The target is a tetratricopeptide repeat protein from Brachyspira.

Target sequence: MIKNIFSKKKNNPQKNIKKMMKELQKNIEENENDLDSLYQLAMLEEKYGDFNDVLDKYEKLIKERYFADNDINEVEIYKKLEPAYSQLGDKEKSFKYSLLIEKAEPNNIYYAIKLGTMLGKEGKYKLACEYFNKVIVSKENIDIEEAKTLLYLFYD

Starting minibinder: MSKYEKMVQIVFKALGIFHKYAKQYFGLESEKEELEEELEDTDDDDEEEEIEEEIEELEKQLEVLKKDVKGAWKEFFSNLKKLKKEAKQ

Computed backbone of the complex, before any changes:
């Protein structure tokens, strides 16, 4: 995995990170299909920069099959993209990635409830009920930390 | 109103009640955390006692709200089970 490239240097780690980001940007300017550099830059921007700059990079990496070709779990990328699009008000992309997460994790009650709610608000009541019915598979009782997760999924 | 629309409306009502109690719980939890930070900075014994009494009152309210959050979830789940049974008819 690419995070090894940032071995711990104690002498000014923030300056080294900025230098690495500039080098990665140069690589991408010289070859826009340097997907390894694109992924490394996206990870640095996620951690140290503005996550909104990352969305187009992750979209390109998904389109070019980078994660599939490198055996990286794409669902974890969807879980980063979905909340960001939801917060930006991009309902189409929020719905797209919610579907992809729920398909890959059919017992994920948080995205089943989110999809049911989104479909119910659009008047697609039979489909909404199909997603709500998935909730009864596993979770009659909820602890308070799970309740906190659900509260944040319904952020408007 | 179709049966599916009625089902969704029941679910939305139950989720709304759950959301209300969860929001209240985490709001009071945040208030308690602020008081706990104030208590660490206070040197006056009388102020410490007053802050401790406020924290104790919030803890009592949090225990009630915790039960309300769990109860609202259980009611939501119970409504889902009832609706699944009715949908099979």
């Amino acid at each position: 995995m690419i995070k090894n490239i940032f071995s711990k240097k104690k002498n000014n780690p923030q300056k080294n990170i900025k230098k690495m980001m500039k080098e990665l940007q140069k690589n991408i300017e010289e070859n826009e299909n340097d997907l390894d550099s694109l992924y490394q830059l996206a990870m640095l921007e996620e951690k140290y920069g503005d996550f909104n700059d990352v969305l187009d990079k992750y979209e390109k990496l998904i389109k070019e099959r980078y994660f599939a070709d490198n055996d990286i779990n794409e669902v974890e990328i969807y879980k980063k993209l979905e909340p960001a699009y939801s917060q930006l008000g991009d309902k189409e992309k929020s719905f797209k990635y919610s579907l992809l997460i729920e398909k890959a994790e059919p017992n994920n009650i948080y995205y089943a409830i989110k999809l049911g709610t989104m479909l119910g608000k659009e008047g697609k009541y039979k489909l909404a009920c199909e997603y709500f019915n998935k909730v009864i598979v596993s979770k009659e009782n909820i602890d308070i930390e799970e309740a906190k997760t659900l509260l944040y999924l319904f952020y408007d | 109103m179709s049966k599916y629309e009625k089902m969704v409306q029941i679910v939305f009502k139950a989720l709304g009640i759950f959301h209300k109690y969860a929001k209240q719980y985490f709001g009071l939890e945040s208030e308690k955390e602020e008081l706990e930070e104030e208590l660490e900075d206070t040197d006056d014994d009388d102020e410490e006692e007053e802050i401790e009494e406020e924290i104790e009152e919030l803890e009592k309210q949090l225990e009630v709200l915790k039960k309300d959050v769990k109860g609202a979830w259980k009611e939501f789940f119970s409504n889902l089970k009832k609706l699944k049974k009715e949908a099979k008819q």

All structures and binding rankings here are computer predictions, not measurements.

The first variant changes the binder at V11E and F76W, and it ranks about level with the starting sequence. E11 touches the target's F132, as the valine does. W76 keeps the phenylalanine's contact with target I113 and also reaches F132 and V135, yet the added contact brings no net gain. The parent sequence stays as it is.

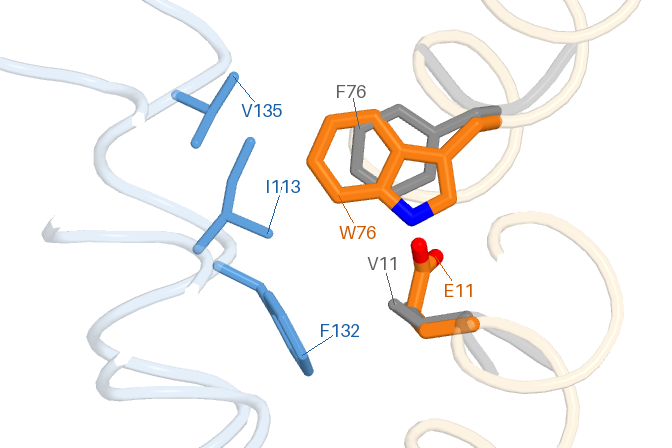
F76W and V11E beside target I113, F132 and V135, with old side chains in gray, new ones in orange and target residues in blue. Here and below, any dashes link polar atoms that lie close in one sampled model; only those that persist from model to model count as bonds in the text.

With V8K and Y25W, the design ranks far lower. In the parent sequence, V8 rests against target Y125 and Y25 against target I144, but the variant has no reliable placement on the target. Burying a charged lysine may be costly, though the bulkier tryptophan could also be responsible.

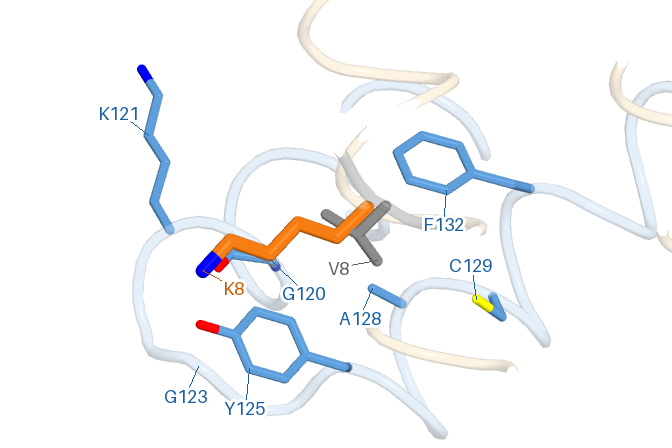
V8K laid onto the earlier design's pose, near target G120, Y125, C129 and F132.

V8F together with K84V ranks higher. Where V8 reaches only target Y125, F8 lies against G120, Y125, A128, C129 and F132. Glycine and alanine leave room on a helix surface, which a flat ring can plausibly fill. On the binder's second helix, V84 keeps the lysine's contact with target I136 and adds F132 and N133. Binder L83 also joins this patch, while Y4 and M7 leave target C129. Either change may drive the gain, and both enter the parent sequence.

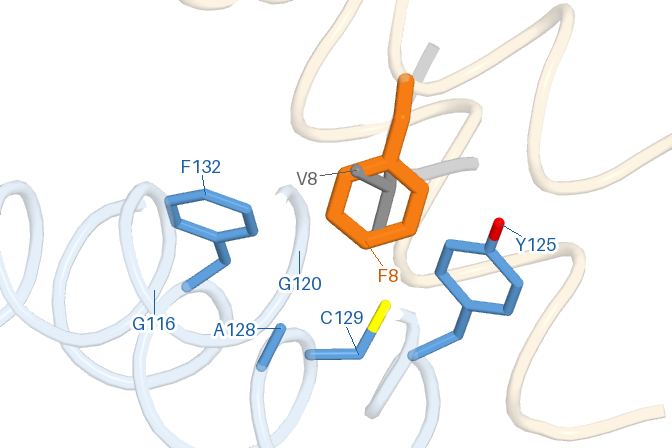
V8F among target G120, Y125, A128, C129 and F132.

Next come Y4H and W73H, which rank far below the new parent sequence and leave the binding arrangement uncertain. Y4 touches only target Y125. W73 lies against I113, L150 and the loop running from K139 to I142, and hydrogen bonds to the backbone of K139 and E140. A smaller histidine probably cannot supply both that packing and those bonds, although its effect is not isolated.

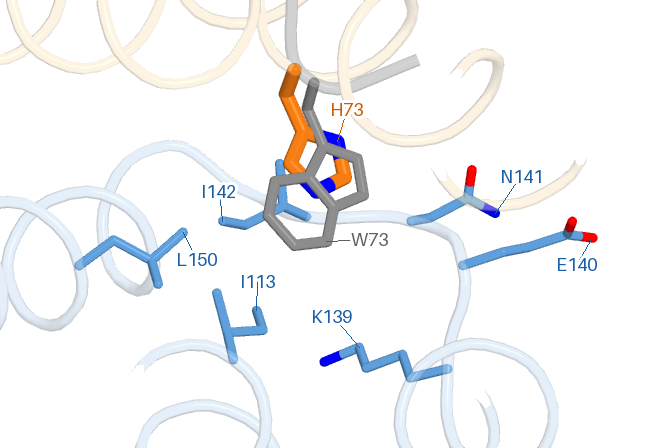
W73H beside target I113, L150 and the loop from K139 to I142.

The variant carrying F18V and L80F ranks lower. F18 covers target I142, A147 and L150, whereas the short valine only grazes L150. F80 keeps the leucine's contacts with F132 and I136 but trades V135 for N133, and binder F8 loses A128 and C129. Lost nonpolar coverage at 18 and a poorer fit at 80 are both plausible causes.

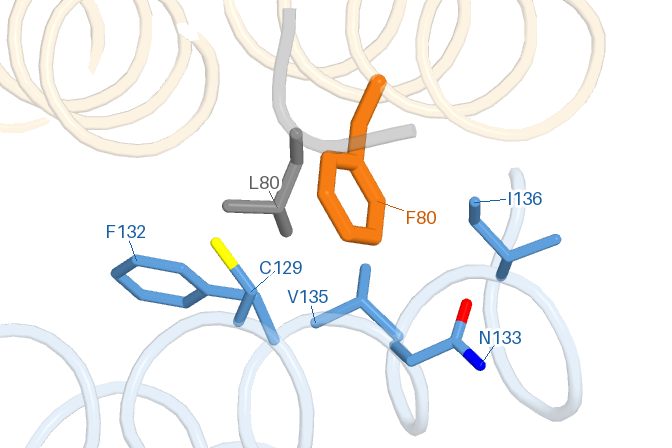
L80F with target F132, N133, V135 and I136.

A22F and L80I leave the ranking essentially unchanged. I80 meets the same target residues as leucine: F132, V135 and I136. F22 turns the alanine's faint contact with L151 into broad packing on I144, A147, K148, L150 and L151. Meanwhile, binder F18 loses A147, and W73 loses L150 and its hydrogen bond to K139, so the new ring may gain ground at their expense. Neither change is kept.

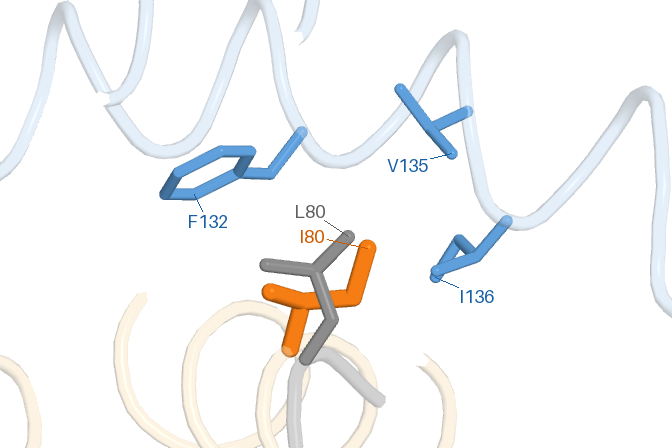
L80I next to target F132, V135 and I136.

Combining F8I with F76L sends the design far down the ranking. I8 retains only target Y125 from the broad patch under F8, and L76 has no lasting contact where F76 touches I113. Both new side chains are still hydrophobic, which suggests that reach and shape matter as well as oiliness.

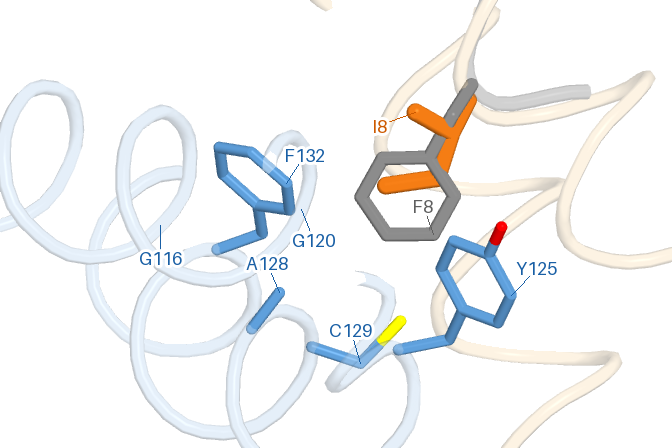
F8I facing target G120, Y125, A128, C129 and F132.

A variant with E5P and Y25R ranks alongside the parent sequence, which is retained. P5 still touches target Y125, and proline is often tolerated near the start of a helix. R25 takes over the tyrosine's contact with target I144, perhaps through the nonpolar stretch of its side chain, while binder V69 loses touch with that residue.

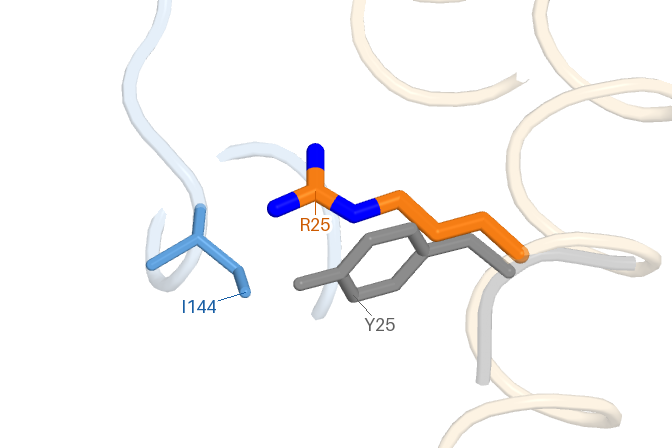
Y25R beside target I144.

The ranking falls with E5D and F26L. D5 forms a hydrogen bond with target Y125 in place of the glutamate's packing. L26 keeps L151 but gives up the phenylalanine's contacts with I144 and K148, and binder E29 comes near the similarly charged target E145. These shifts offer no firm explanation for the drop.

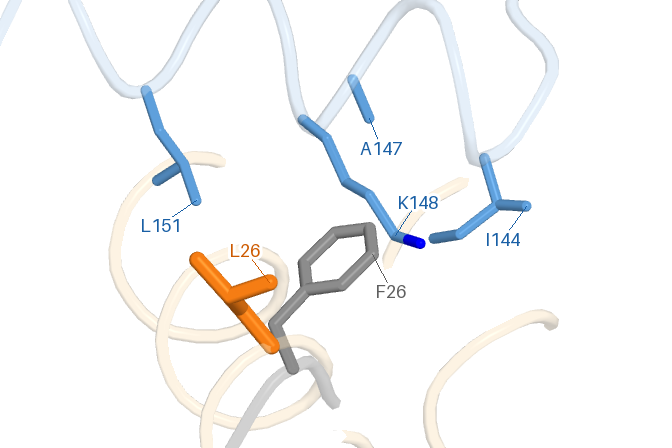
F26L near target I144, A147, K148 and L151.

F77W paired with V84M also ranks lower. F77 packs against target I136, K139 and E140, while W77 keeps only the E140 packing and hydrogen bonds to the backbone of I136. M84 exchanges the valine's F132 contact for C129. Binder W73 loses its hydrogen bond to E140, and F8 and F12 each give up some packing, so the larger side chains may unsettle the fit along both helices.

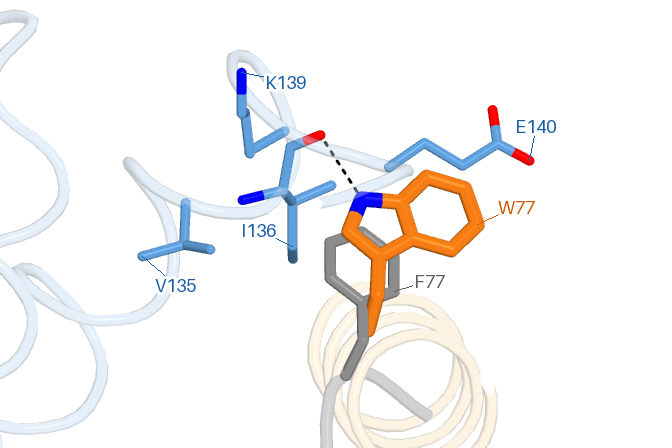
F77W with target V135, I136, K139 and E140.

Introducing F12L and L80R gives a much lower ranking and no dependable model of the complex. In the parent sequence, F12 covers target T117, G120 and K121, and L80 sits on F132, V135 and I136. Leucine may cover the surface around the glycine less well than a ring, and arginine brings a charge to a nonpolar patch. Either could account for the result.

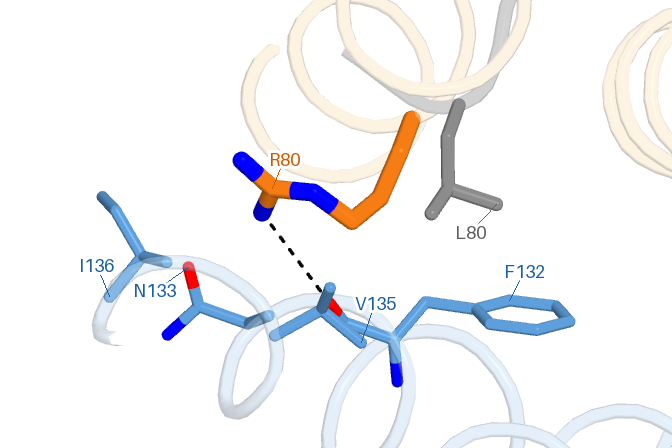
L80R facing target F132, N133, V135 and I136.

F26A and K74T make no appreciable difference to the rank and are not carried forward. A26 merely brushes target L151, giving up the ring's packing on I144, K148 and L151, and T74 loses the lysine's hydrogen bond to N141. Both interactions therefore look dispensable. Binder E29 again approaches target E145, so neither that approach nor the missing ring readily explains the drop with E5D and F26L.

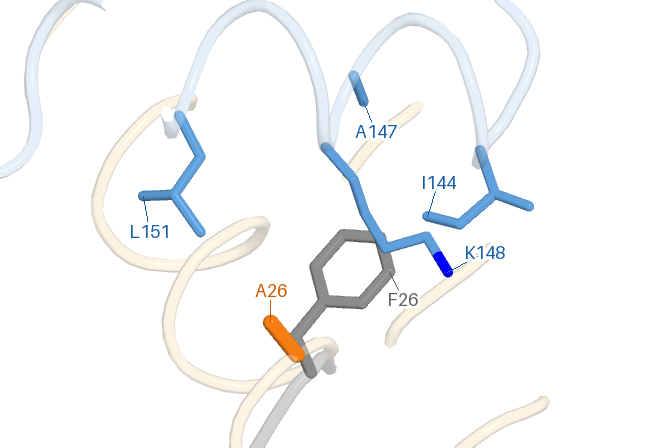
F26A beside target I144, A147, K148 and L151.

The variant with A22Q and L83V ties with the parent sequence and is set aside. Q22 reaches farther than alanine, packing against target L151 and hydrogen bonding to the backbone of A147. V83 keeps the leucine's contact with C129 but loses F132, and binder F18 loses I142. The gains and losses may cancel.

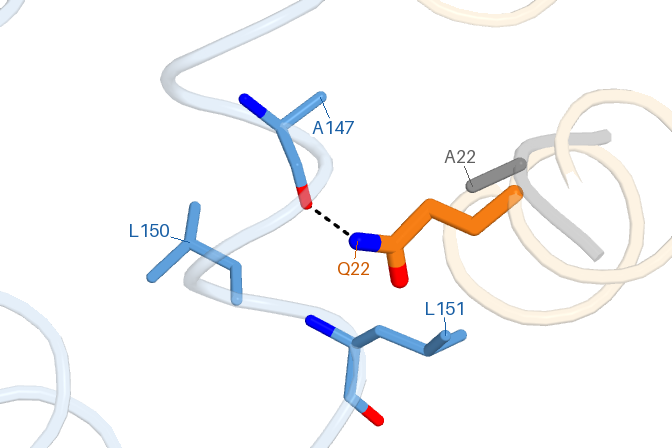
A22Q with target A147, L150 and L151.

Changing the binder at F8Y and L83M lowers its rank. Y8 keeps most of the phenylalanine's contacts but loses target C129, while M83 adds N133 to the leucine's C129 and F132. Binder F12, L80 and V84 all lose some packing. The extra hydroxyl may fit poorly in a snug site, or the longer methionine may displace its neighbors.

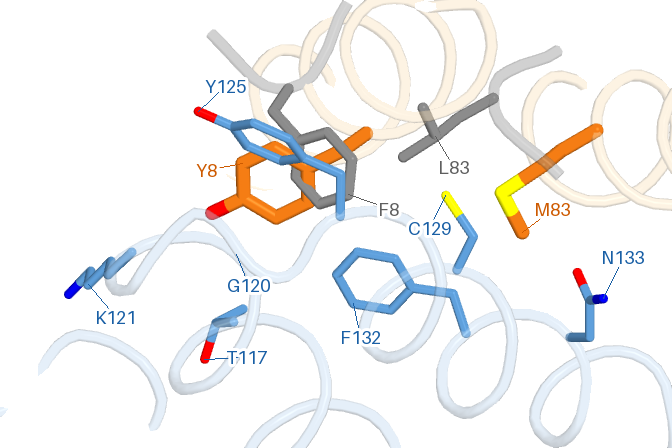
F8Y and L83M among target G120, Y125, C129, F132 and N133.

F8H with Y25F ranks far lower, and the prediction settles on no convincing complex. Y25, which rests on target I144, loses only a hydroxyl. F8, which spans the patch from G120 to F132, becomes a smaller and more polar ring. Position 8 is the likelier cause, given the other variants there, but this pair cannot establish it.

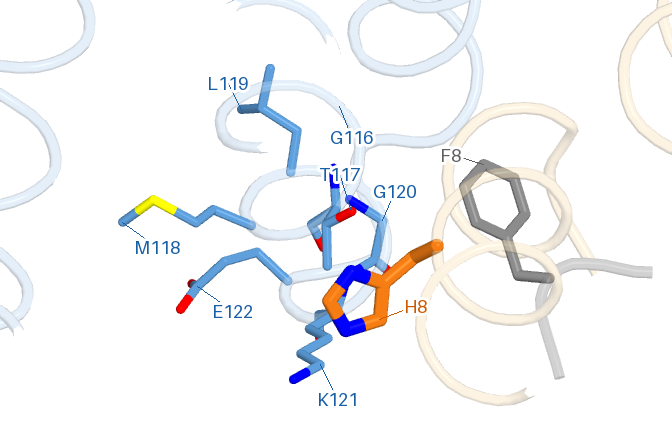
F8H laid onto the earlier design's pose, near target G116, T117, G120 and K121.

With H19L and F26Q, the design ranks higher. H19 touches target L151 and hydrogen bonds to the backbone of F154. L19 gives up that bond and packs against L150, L151 and F154, a nonpolar cluster that should suit leucine. Q26 only skims K148 and L151, while binder A22 and K23 settle against L151. Since removing the ring at 26 brings no gain in earlier variants, L19 is the more likely source of the improvement, though it is not tested alone. Both changes join the parent sequence.

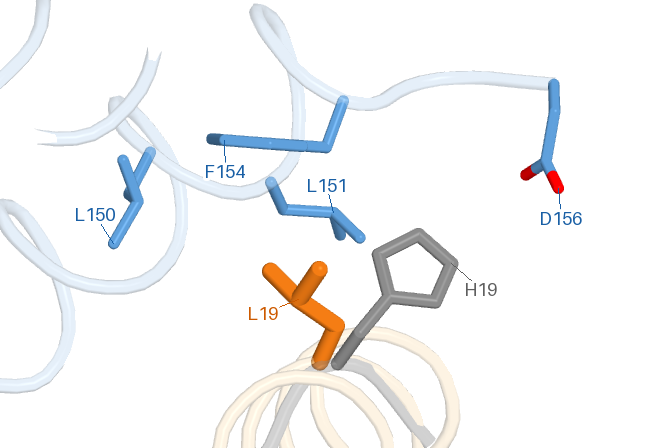
H19L beside target L150, L151 and F154.

Against this parent sequence, F18Y and K81Y rank lower. Y18 touches target I142, A147 and L150 just as F18 does, and Y81 touches I136 just as K81 does. The contacts do not explain the decline, although burying a hydroxyl at 18 could carry a cost.

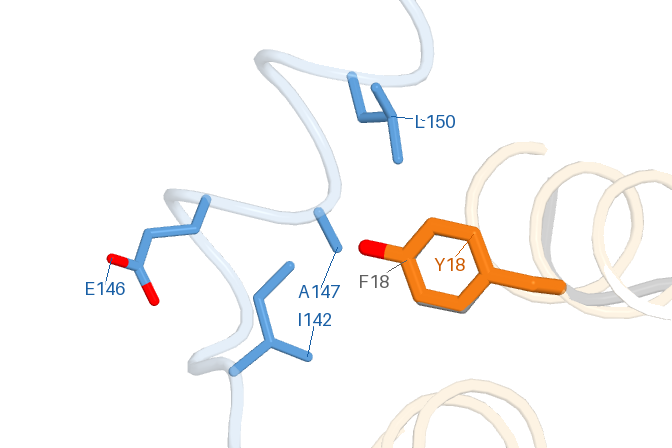
F18Y with target I142, A147 and L150.

E5D and F77M hold the ranking about steady, so the parent sequence stands. D5 again replaces packing on target Y125 with a hydrogen bond. M77 keeps I136 and gains V135, but lacks the ring's contacts with K139 and E140, and binder W73 loses V135 and its hydrogen bond to K139. A flexible nonpolar side chain appears adequate at 77.

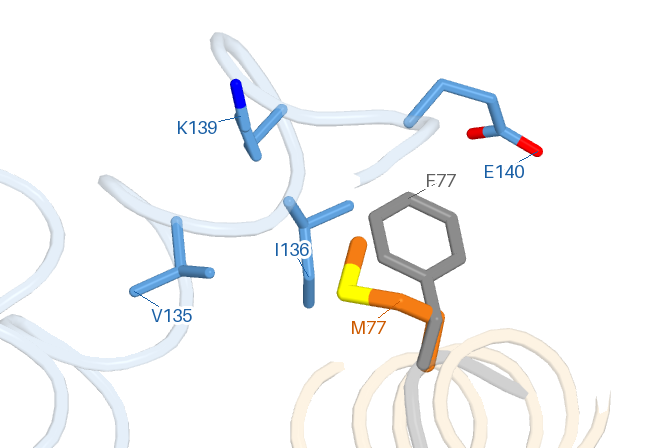
F77M near target V135, I136, K139 and E140.

The best design carries V8F, H19L, F26Q and K84V. It ranks far higher in predicted binding than the starting minibinder, and its interface is modelled with confidence.

Final sequence: MSKYEKMFQIVFKALGIFLKYAKQYQGLESEKEELEEELEDTDDDDEEEEIEEEIEELEKQLEVLKKDVKGAWKEFFSNLKKLVKEAKQ

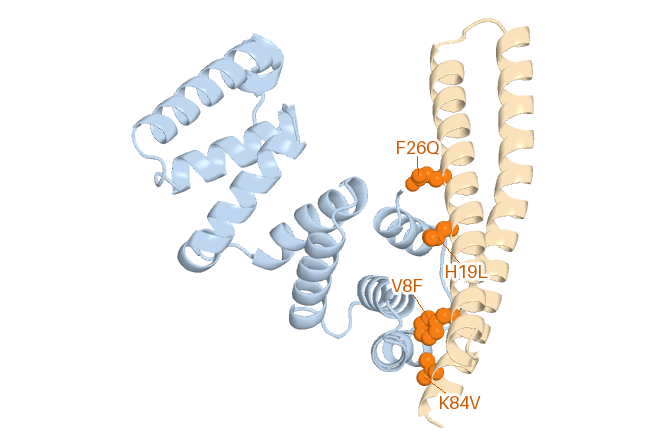
The final complex, with the target in pale blue, the binder in pale orange and side chains that differ from the start as orange spheres.

For this target, the predictions favor well-fitted nonpolar side chains along both binder helices, with the caution that every change is tested as part of a pair. On the first helix, they favor phenylalanine at 8, over target G120, Y125, A128, C129 and F132, and at 12, over T117, G120 and K121. Farther along, they favor phenylalanine at 18, against I142, A147 and L150, and leucine at 19, against L150, L151 and F154.

On the second helix, they favor tryptophan at 73, which combines packing with hydrogen bonds to the backbone of the target's loop, and an aromatic residue at 76 to reach I113. The target patch formed by F132, V135 and I136 appears to suit leucine or isoleucine at binder position 80, flanked by phenylalanine or methionine at 77 and a compact valine at 84.

Binder positions 5, 22, 25 and 26 each accept quite different side chains in at least some pairings, and extra contacts at 22 bring no net predicted gain. The predictions argue against charge at 8 or 80, smaller residues at 8, 12, 18, 73 or 76, added hydroxyls at 8 or 18, and extra bulk at 77, 80 or 84.